# Nanobody variants against caspase-10

Target, caspase-10 isoform X2 from Amniota (possibly a single domain of it): MSSRNQSWIFGPEDNGREKLRRRLLSIDSNLGDLEVQKLKFLCRDFVPHKKLEKASSALDIFDHLINEELLSEEDTFLLAELLYIMKQNSLLRHLGYTKEQVKGLLPTRKQVSPFRL

Starting nanobody, numbered sequentially rather than by an antibody scheme: EVQLVESGGGLVQAGGSLGLSCSASGLTVSKIAMGWYRQAPGKQREFVARIYSRGLTFYADTVKGRFTISRDNAKNTVYLQMNSLKPEDTAVYYCSSIQSGSGNYWGQGTLVTVSS

Co-folded model of the target and the binder:
Amino acid sequence: MSSRNQSWIFGPEDNGREKLRRRLLSIDSNLGDLEVQKLKFLCRDFVPHKKLEKASSALDIFDHLINEELLSEEDTFLLAELLYIMKQNSLLRHLGYTKEQVKGLLPTRKQVSPFRL
Amino acid sequence: EVQLVESGGGLVQAGGSLGLSCSASGLTVSKIAMGWYRQAPGKQREFVARIYSRGLTFYADTVKGRFTISRDNAKNTVYLQMNSLKPEDTAVYYCSSIQSGSGNYWGQGTLVTVSS
Repeated sequence: MSSRNQSWIFGPEDNGREKLRRRLLSIDSNLGDLEVQKLKFLCRDFVPHKKLEKASSALDIFDHLINEELLSEEDTFLLAELLYIMKQNSLLRHLGYTKEQVKGLLPTRKQVSPFRL
Repeated sequence: EVQLVESGGGLVQAGGSLGLSCSASGLTVSKIAMGWYRQAPGKQREFVARIYSRGLTFYADTVKGRFTISRDNAKNTVYLQMNSLKPEDTAVYYCSSIQSGSGNYWGQGTLVTVSS
């Protein structure tokens, strides 16, 4: 049996996806059941209800965001917003953001957030 | 090395329309979140609209239904179509790229004046 597809595994695109997945695993390890419930609530406008019902971890939710192209190596801002809203400021640095960066890009108290709290 | 250049600002009567453009270089607008912000004299800069890499959009309530953010990936340009303009929309409008790490990039701004 010829093994014709092994050489494609190692490319810049694969390296970027692997880096994202490692960051997401690290973030997930710091999120418990309560935080997963908060993620489900916040993501109800982005992820189909049936998929959210079946999610049992933050990784399940992150995987749905990746599949919907709402989360990628180059665009992690939606996840940063979710973490900020959940008061998980220490986890923002896993994505390369500071609390001040995210706060400065969100609506003020006079504006409605995309996430209803 | 990243540059964002806004254009399209000007004077317009209330009820009128105006389209803003943000030409980007040094980044690819389709791969990151991009946003429009505005700052009126003596006020803090405020959020107007955002477009995520997949095309999901979000608007401040004060502009929802009147403004539309969009992009042309071939031209690497982000747009803000502003309809039903009001005097309170008068501000300098800024385009911003939303990236992790070294912080976000901002354009120089383009002035929009809405006369009553």

All structures and binding outcomes here were computed predictions, not measurements.

## CDR2 and CDR3 around target F77 and L105

The first variant combined Y52R/I98F/N104F. In the starting design, which served as the first reference, binder Y52 in CDR2 lay against target F77 and L78 and hydrogen-bonded to E81. In CDR3, I98 touched target F77 and L105, and N104 also met L105. The variant scored far below the reference and had no reliable bound structure. Disruption of this largely hydrophobic patch was a plausible cause, but no single swap could be blamed.

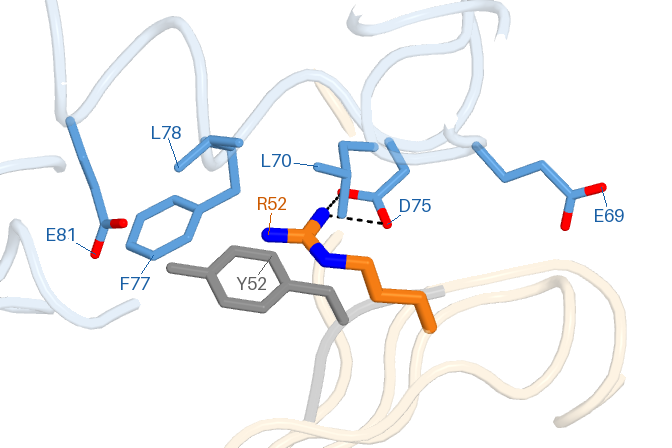
The Y52R swap beside target F77, L78 and E81, with the old side chain in gray, the new one in orange and target residues in blue. In every panel, a dashed line is a polar contact in that particular model; the text goes by what most predictions agree on, which may be fewer bonds.

N104D changed only the binder asparagine resting on target L105. It was expected to hurt binding. The complex could not be modelled with confidence, but since aspartate is nearly the same shape as asparagine, the likely cost was a negative charge beside a leucine, or the loss of the amide's hydrogen-bond donor.

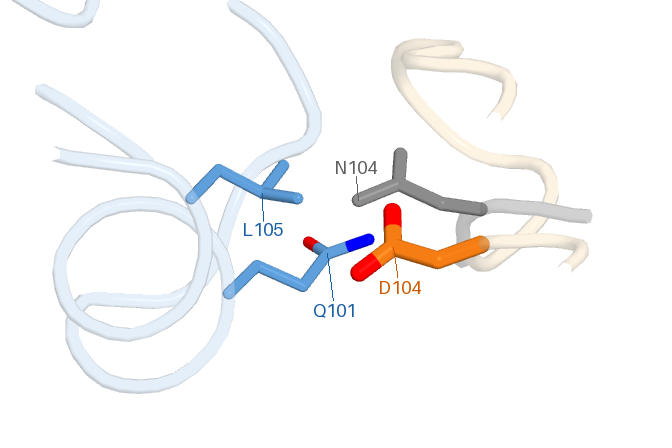
Binder swap N104D with target Q101 and L105.

## The CDR3 tip and contacts in CDR1 and CDR2

S100P replaced a CDR3 serine that hydrogen-bonded to the backbone of target L95 and sat against G96 and Y97. The variant scored about level with the reference and was not kept. Proline lost the hydrogen bond but retained the other contacts, while binder Y52 gained packing against target E81 and the backbone of binder G101 bonded to target Q101. The serine hydroxyl appeared dispensable, or its loss was offset.

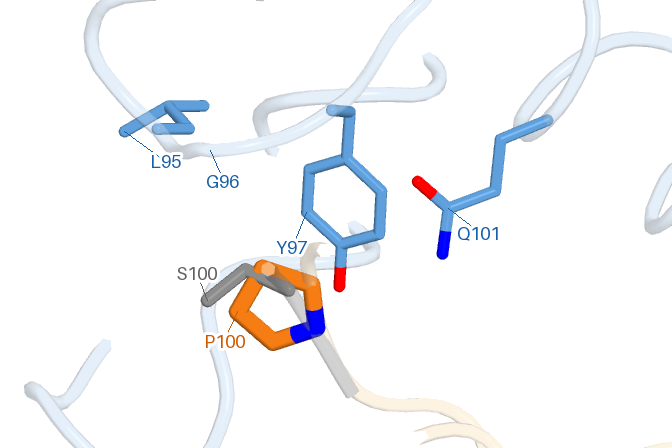
Binder swap S100P near target L95, G96 and Y97.

L56T/S100R/G101T altered the same serine and two other binder residues: L56 in CDR2, which touched target F46 and L70, and G101, which shared a backbone hydrogen bond with target G96. This was a poorer predicted binder. T56 reached only L70, T101 merely grazed G96, and R100 lay on target Y97 with its charge near target R23. Binder Y52 picked up target L70, but S53 lost a hydrogen bond to target D75. Charge repulsion, reduced packing at position 56 and the lost bonds could each have contributed.

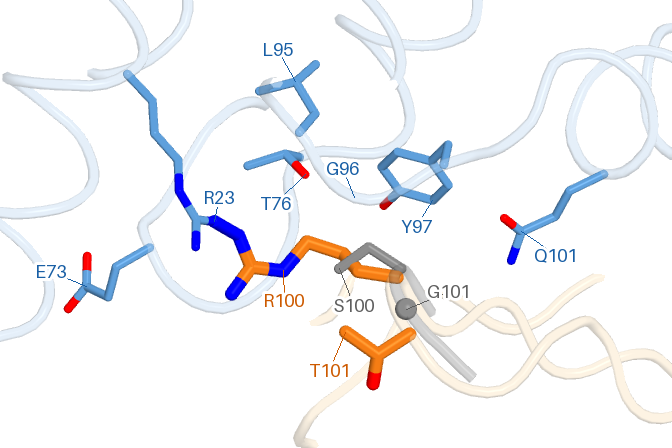
Binder swaps S100R/G101T with target R23, G96 and Y97.

I32L exchanged a CDR1 residue that only brushed target E74 and D75. Predicted binding was essentially unchanged, and the starting design remained the reference. Leucine touched the same pair just as lightly, and binder E46 gained a hydrogen bond to target Q111. A conservative swap at so loose a contact probably had little to alter.

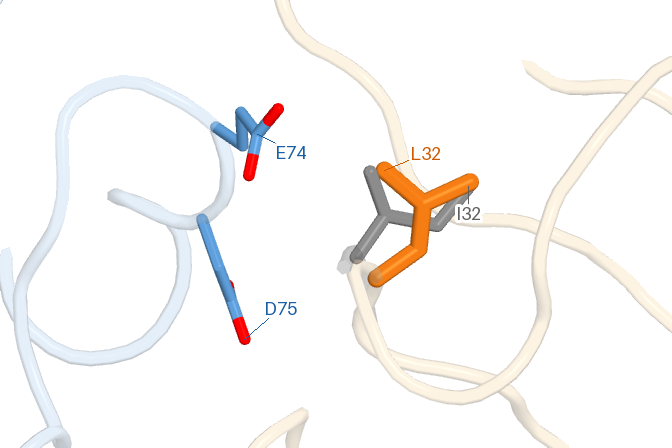
Binder swap I32L next to target E74 and D75.

S100F put an aromatic ring in place of the binder serine beside target L95, G96 and Y97. It was expected to hurt greatly. No dependable pose emerged, but given that proline had been tolerated, the bulk of the ring was a likelier cause than the missing hydroxyl.

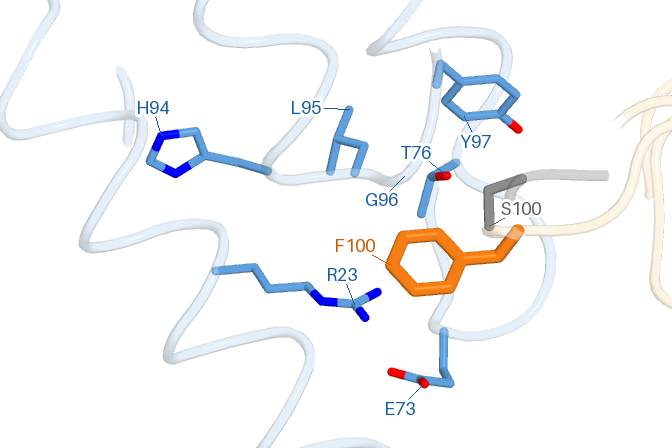
The S100F variant laid onto the earlier design's pose, near target L95, G96 and Y97.

## The CDR2 face and the CDR3 loop

S53E/F58M/S102H spanned two binder loops. S53 had hydrogen-bonded to target D75, F58 had rested on target P107 and P114, and S102 had no consistent partner. The variant was a far poorer predicted binder, and its placement on the target was uncertain. A glutamate facing D75 might have been repelled, although that swap was never tested alone.

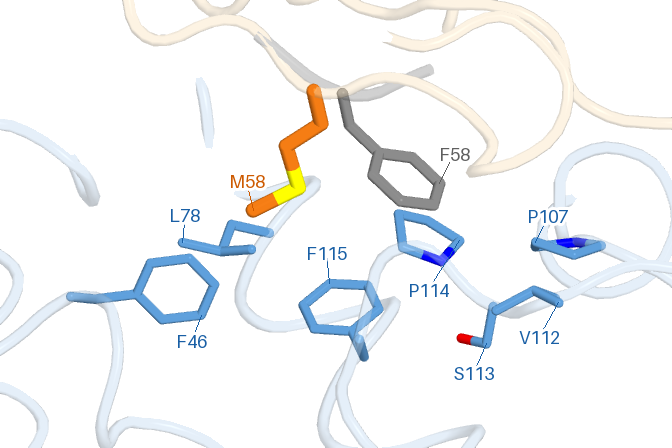
Binder swap F58M among target F46, P107, P114 and F115.

Y52L removed the binder tyrosine that covered target F77 and L78 and bonded to E81. This single swap scored far below the reference, leaving no trustworthy structure to inspect. Leucine is hydrophobic but lacks tyrosine's reach, flat ring and hydroxyl, so the site apparently needed more than a greasy side chain.

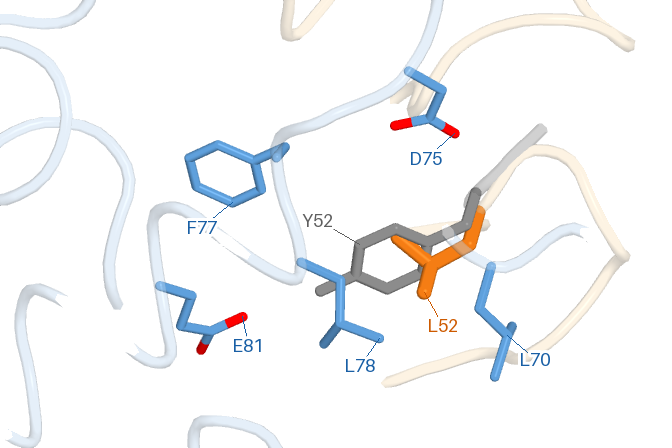
Binder swap Y52L facing target F77, L78 and E81.

I32L/I98P/S100P joined two earlier swaps, one near target E74 and D75 and one beside target L95 to Y97, with a proline in place of the isoleucine on target F77 and L105. The combination was a better predicted binder and became the reference, carrying all three swaps forward. P98 still touched F77 and L105, P100 lay against G96 and Y97, and L32 skimmed D75. These contacts did not explain the gain. Proline restricts the backbone, so the pair may have held CDR3 in a suitable shape. I32L and S100P had each been neutral, but without a test of I98P alone, its effect could not be separated from cooperation among the swaps.

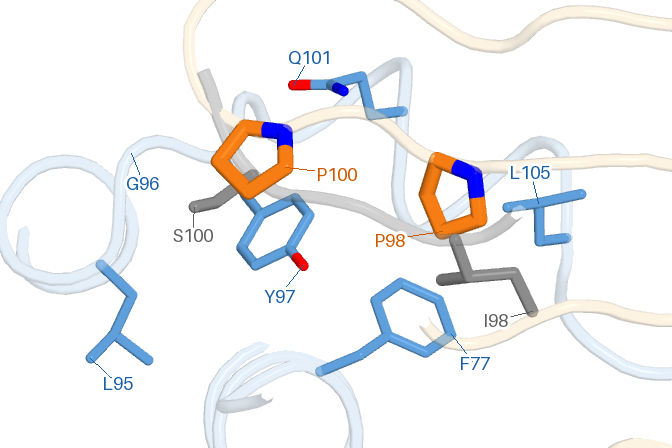
Binder swaps I98P/S100P with target F77, G96, Y97 and L105.

S53H/P100Y/S102Y introduced aromatic rings where binder S53 met target D75, P100 met G96 and Y97, and S102 lightly touched Q101. Together they were expected to hurt severely. The bound arrangement could not be settled. Crowding at position 100 would have matched the S100F result, though either of the other enlarged side chains could also have interfered.

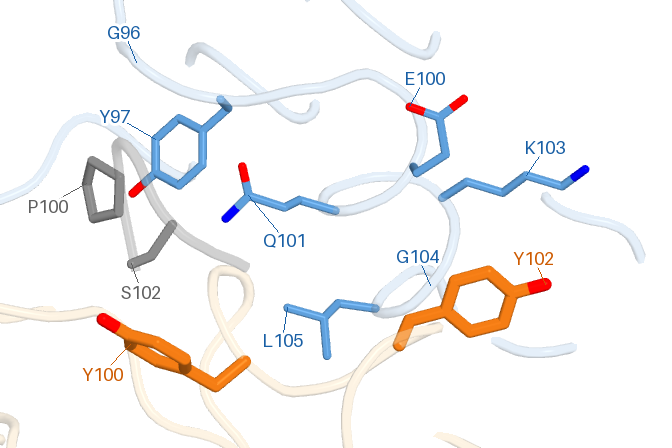
Binder swaps P100Y/S102Y laid onto the earlier design's pose, near target G96, Y97 and Q101.

P98D placed an acid where the binder proline contacted target F77 and L105. It scored far below the reference and yielded no convincing pose. Burying a carboxylate between hydrophobic side chains is costly, which probably accounted for the drop, perhaps along with a looser loop.

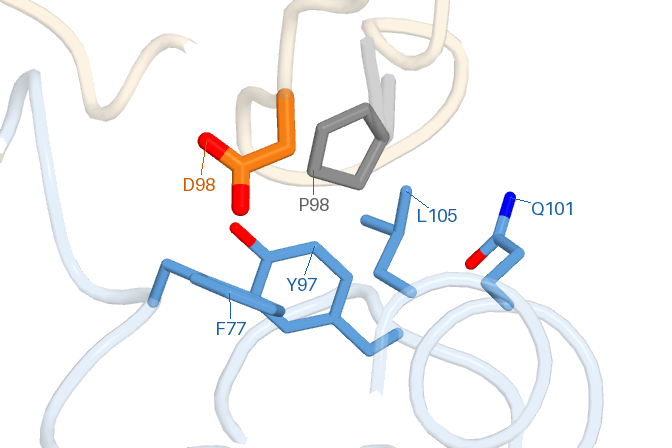
Binder swap P98D by target F77 and L105.

## Target E81 and the hydrophobic surface around it

F58K replaced a CDR2 phenylalanine that, in the current reference, leaned on target F46 and P114. The swap was expected to help, and this variant became the reference. K58 formed a salt bridge with target E81 and ran along S113 and F115, while binder L56 gained contact with target L117. Lysine seemed to suit this mixed surface, offering a hydrocarbon stem for packing and a charged tip for the acid.

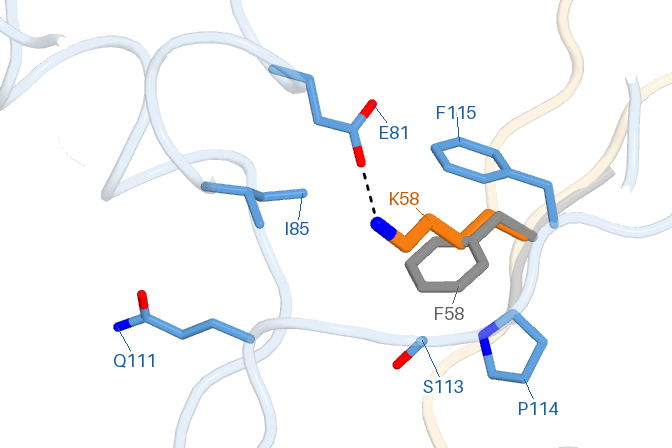
The F58K swap, with the old binder laid onto the new pose, beside target E81, S113 and F115.

K58H then exchanged that lysine, with its salt bridge to target E81 and its contacts with S113 and F115. The two designs were about equal as predicted binders, so lysine stayed. H58 sat against target P107 and F115 without a salt bridge. The bridge therefore seemed not to be essential, and a polar side chain reaching F115, which both residues supplied, may have mattered as much.

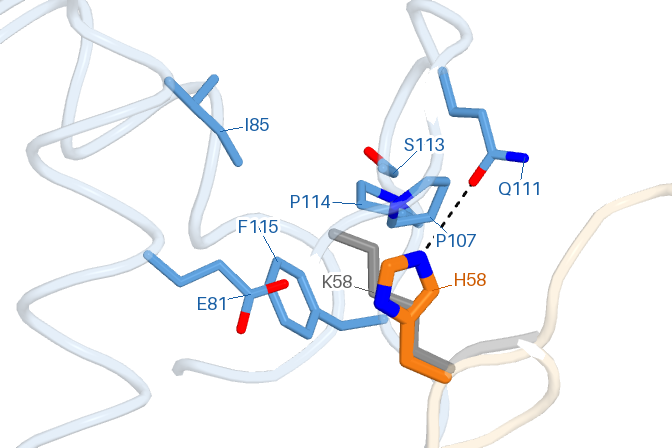
Binder swap K58H near target E81, P107 and F115.

P98Y returned to the binder proline on target F77 and L105. The result was a far poorer predicted binder. Y98 kept L105 but lost F77, and contacts shifted elsewhere: binder S53 moved from target E69 to D75, L32 left target E74, and Q99 lost its backbone bond to target Q101. The ring was probably too large for a site that had accommodated isoleucine and proline, and may have displaced the binder.

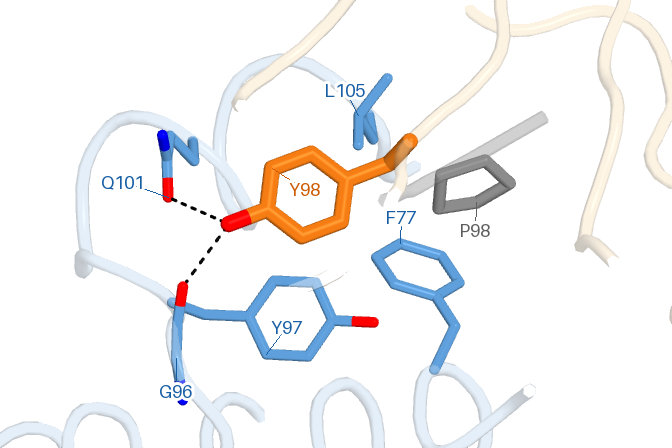
Binder swap P98Y with target F77, Q101 and L105.

Y52I replaced the CDR2 tyrosine, which by now touched target L78 and F115 and still bonded to E81. It scored far below the reference. Isoleucine made only glancing contact with target L70, D75 and L78, and had no bond to E81. As with leucine, a shorter aliphatic side chain seemed unable to fill the site or serve its polar partner.

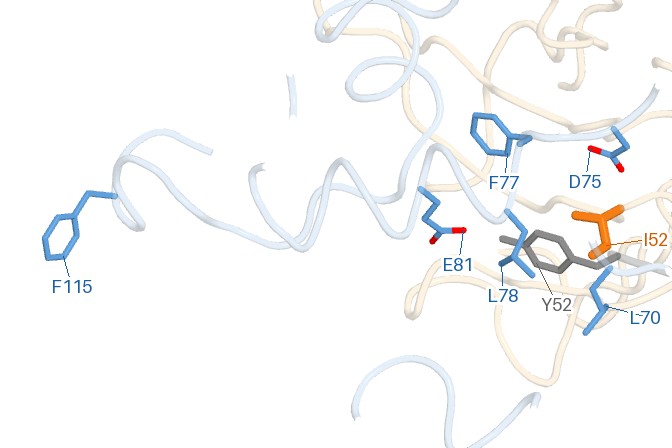
Binder swap Y52I among target L70, D75, L78, E81 and F115.

## CDR3 along target G96 and Q101

G101N added a side chain to the binder glycine whose backbone paired with that of target G96. The variant scored above the reference and took its place. N101 kept the same backbone bond, and in CDR2 the backbone of binder Y59 gained a hydrogen bond to target S113. The local contacts did not explain the improvement, though replacing a flexible glycine may have steadied the loop.

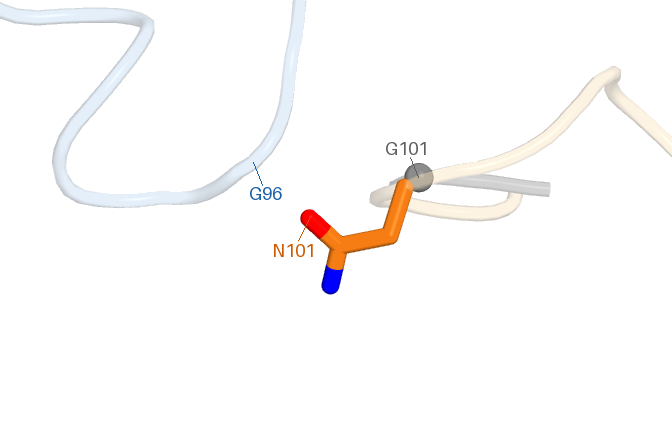
Binder swap G101N next to target G96.

Q99M changed a CDR3 glutamine that contacted the target through a backbone hydrogen bond to Q101. It was expected to hurt and was not kept. That bond survived, but binder R54 lost a salt bridge with target E68, S53 lost its bond to target E69, and L32 came away from target E74. New contacts joined binder K31, F47 and S53 to target E74, Q111 and D75, respectively. The swap may have acted indirectly, seating the binder less favorably.

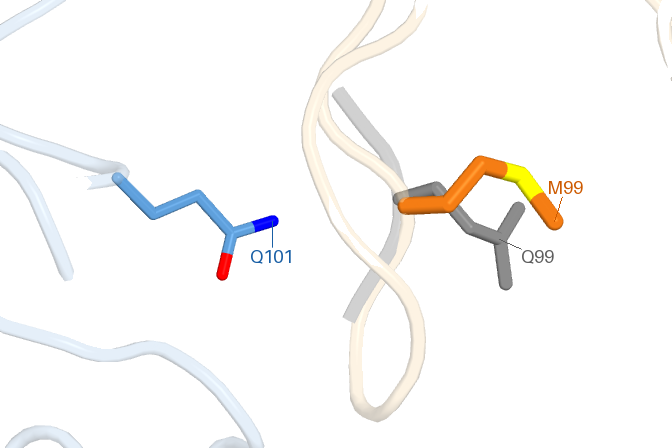
Binder swap Q99M next to target Q101.

## The interface as a whole

The best design carried I32L/F58K/I98P/S100P/G101N and was a far better predicted binder than the start, with a confidently modelled interface.

Its sequence: EVQLVESGGGLVQAGGSLGLSCSASGLTVSKLAMGWYRQAPGKQREFVARIYSRGLTKYADTVKGRFTISRDNAKNTVYLQMNSLKPEDTAVYYCSSPQPNSGNYWGQGTLVTVSS

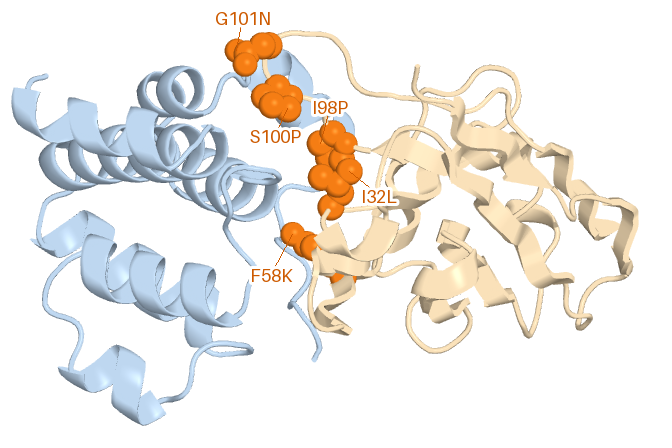
The whole final complex, with the target in pale blue, the binder in pale orange and the side chains that differ from the start as orange spheres.

The predictions favored a binder that covered target F77, L78 and L105 while supplying polar partners to E81. In CDR2, this meant tyrosine at 52 and lysine or histidine at 58. Binder R50 also paired with E81, L56 filled a hydrophobic patch including target F46, L70 and F115, and framework Y37 and W106 met L105, although none of these was tested alone. In CDR3, the preferred combination was compact prolines at 98 and 100, glutamine at 99, and asparagines at 101 and 104.

The swaps to avoid, according to the predictions, were aliphatic replacements for binder Y52, aromatic bulk at 98 or 100, methionine at 99, and a negative charge at 98 or 104 beside target L105.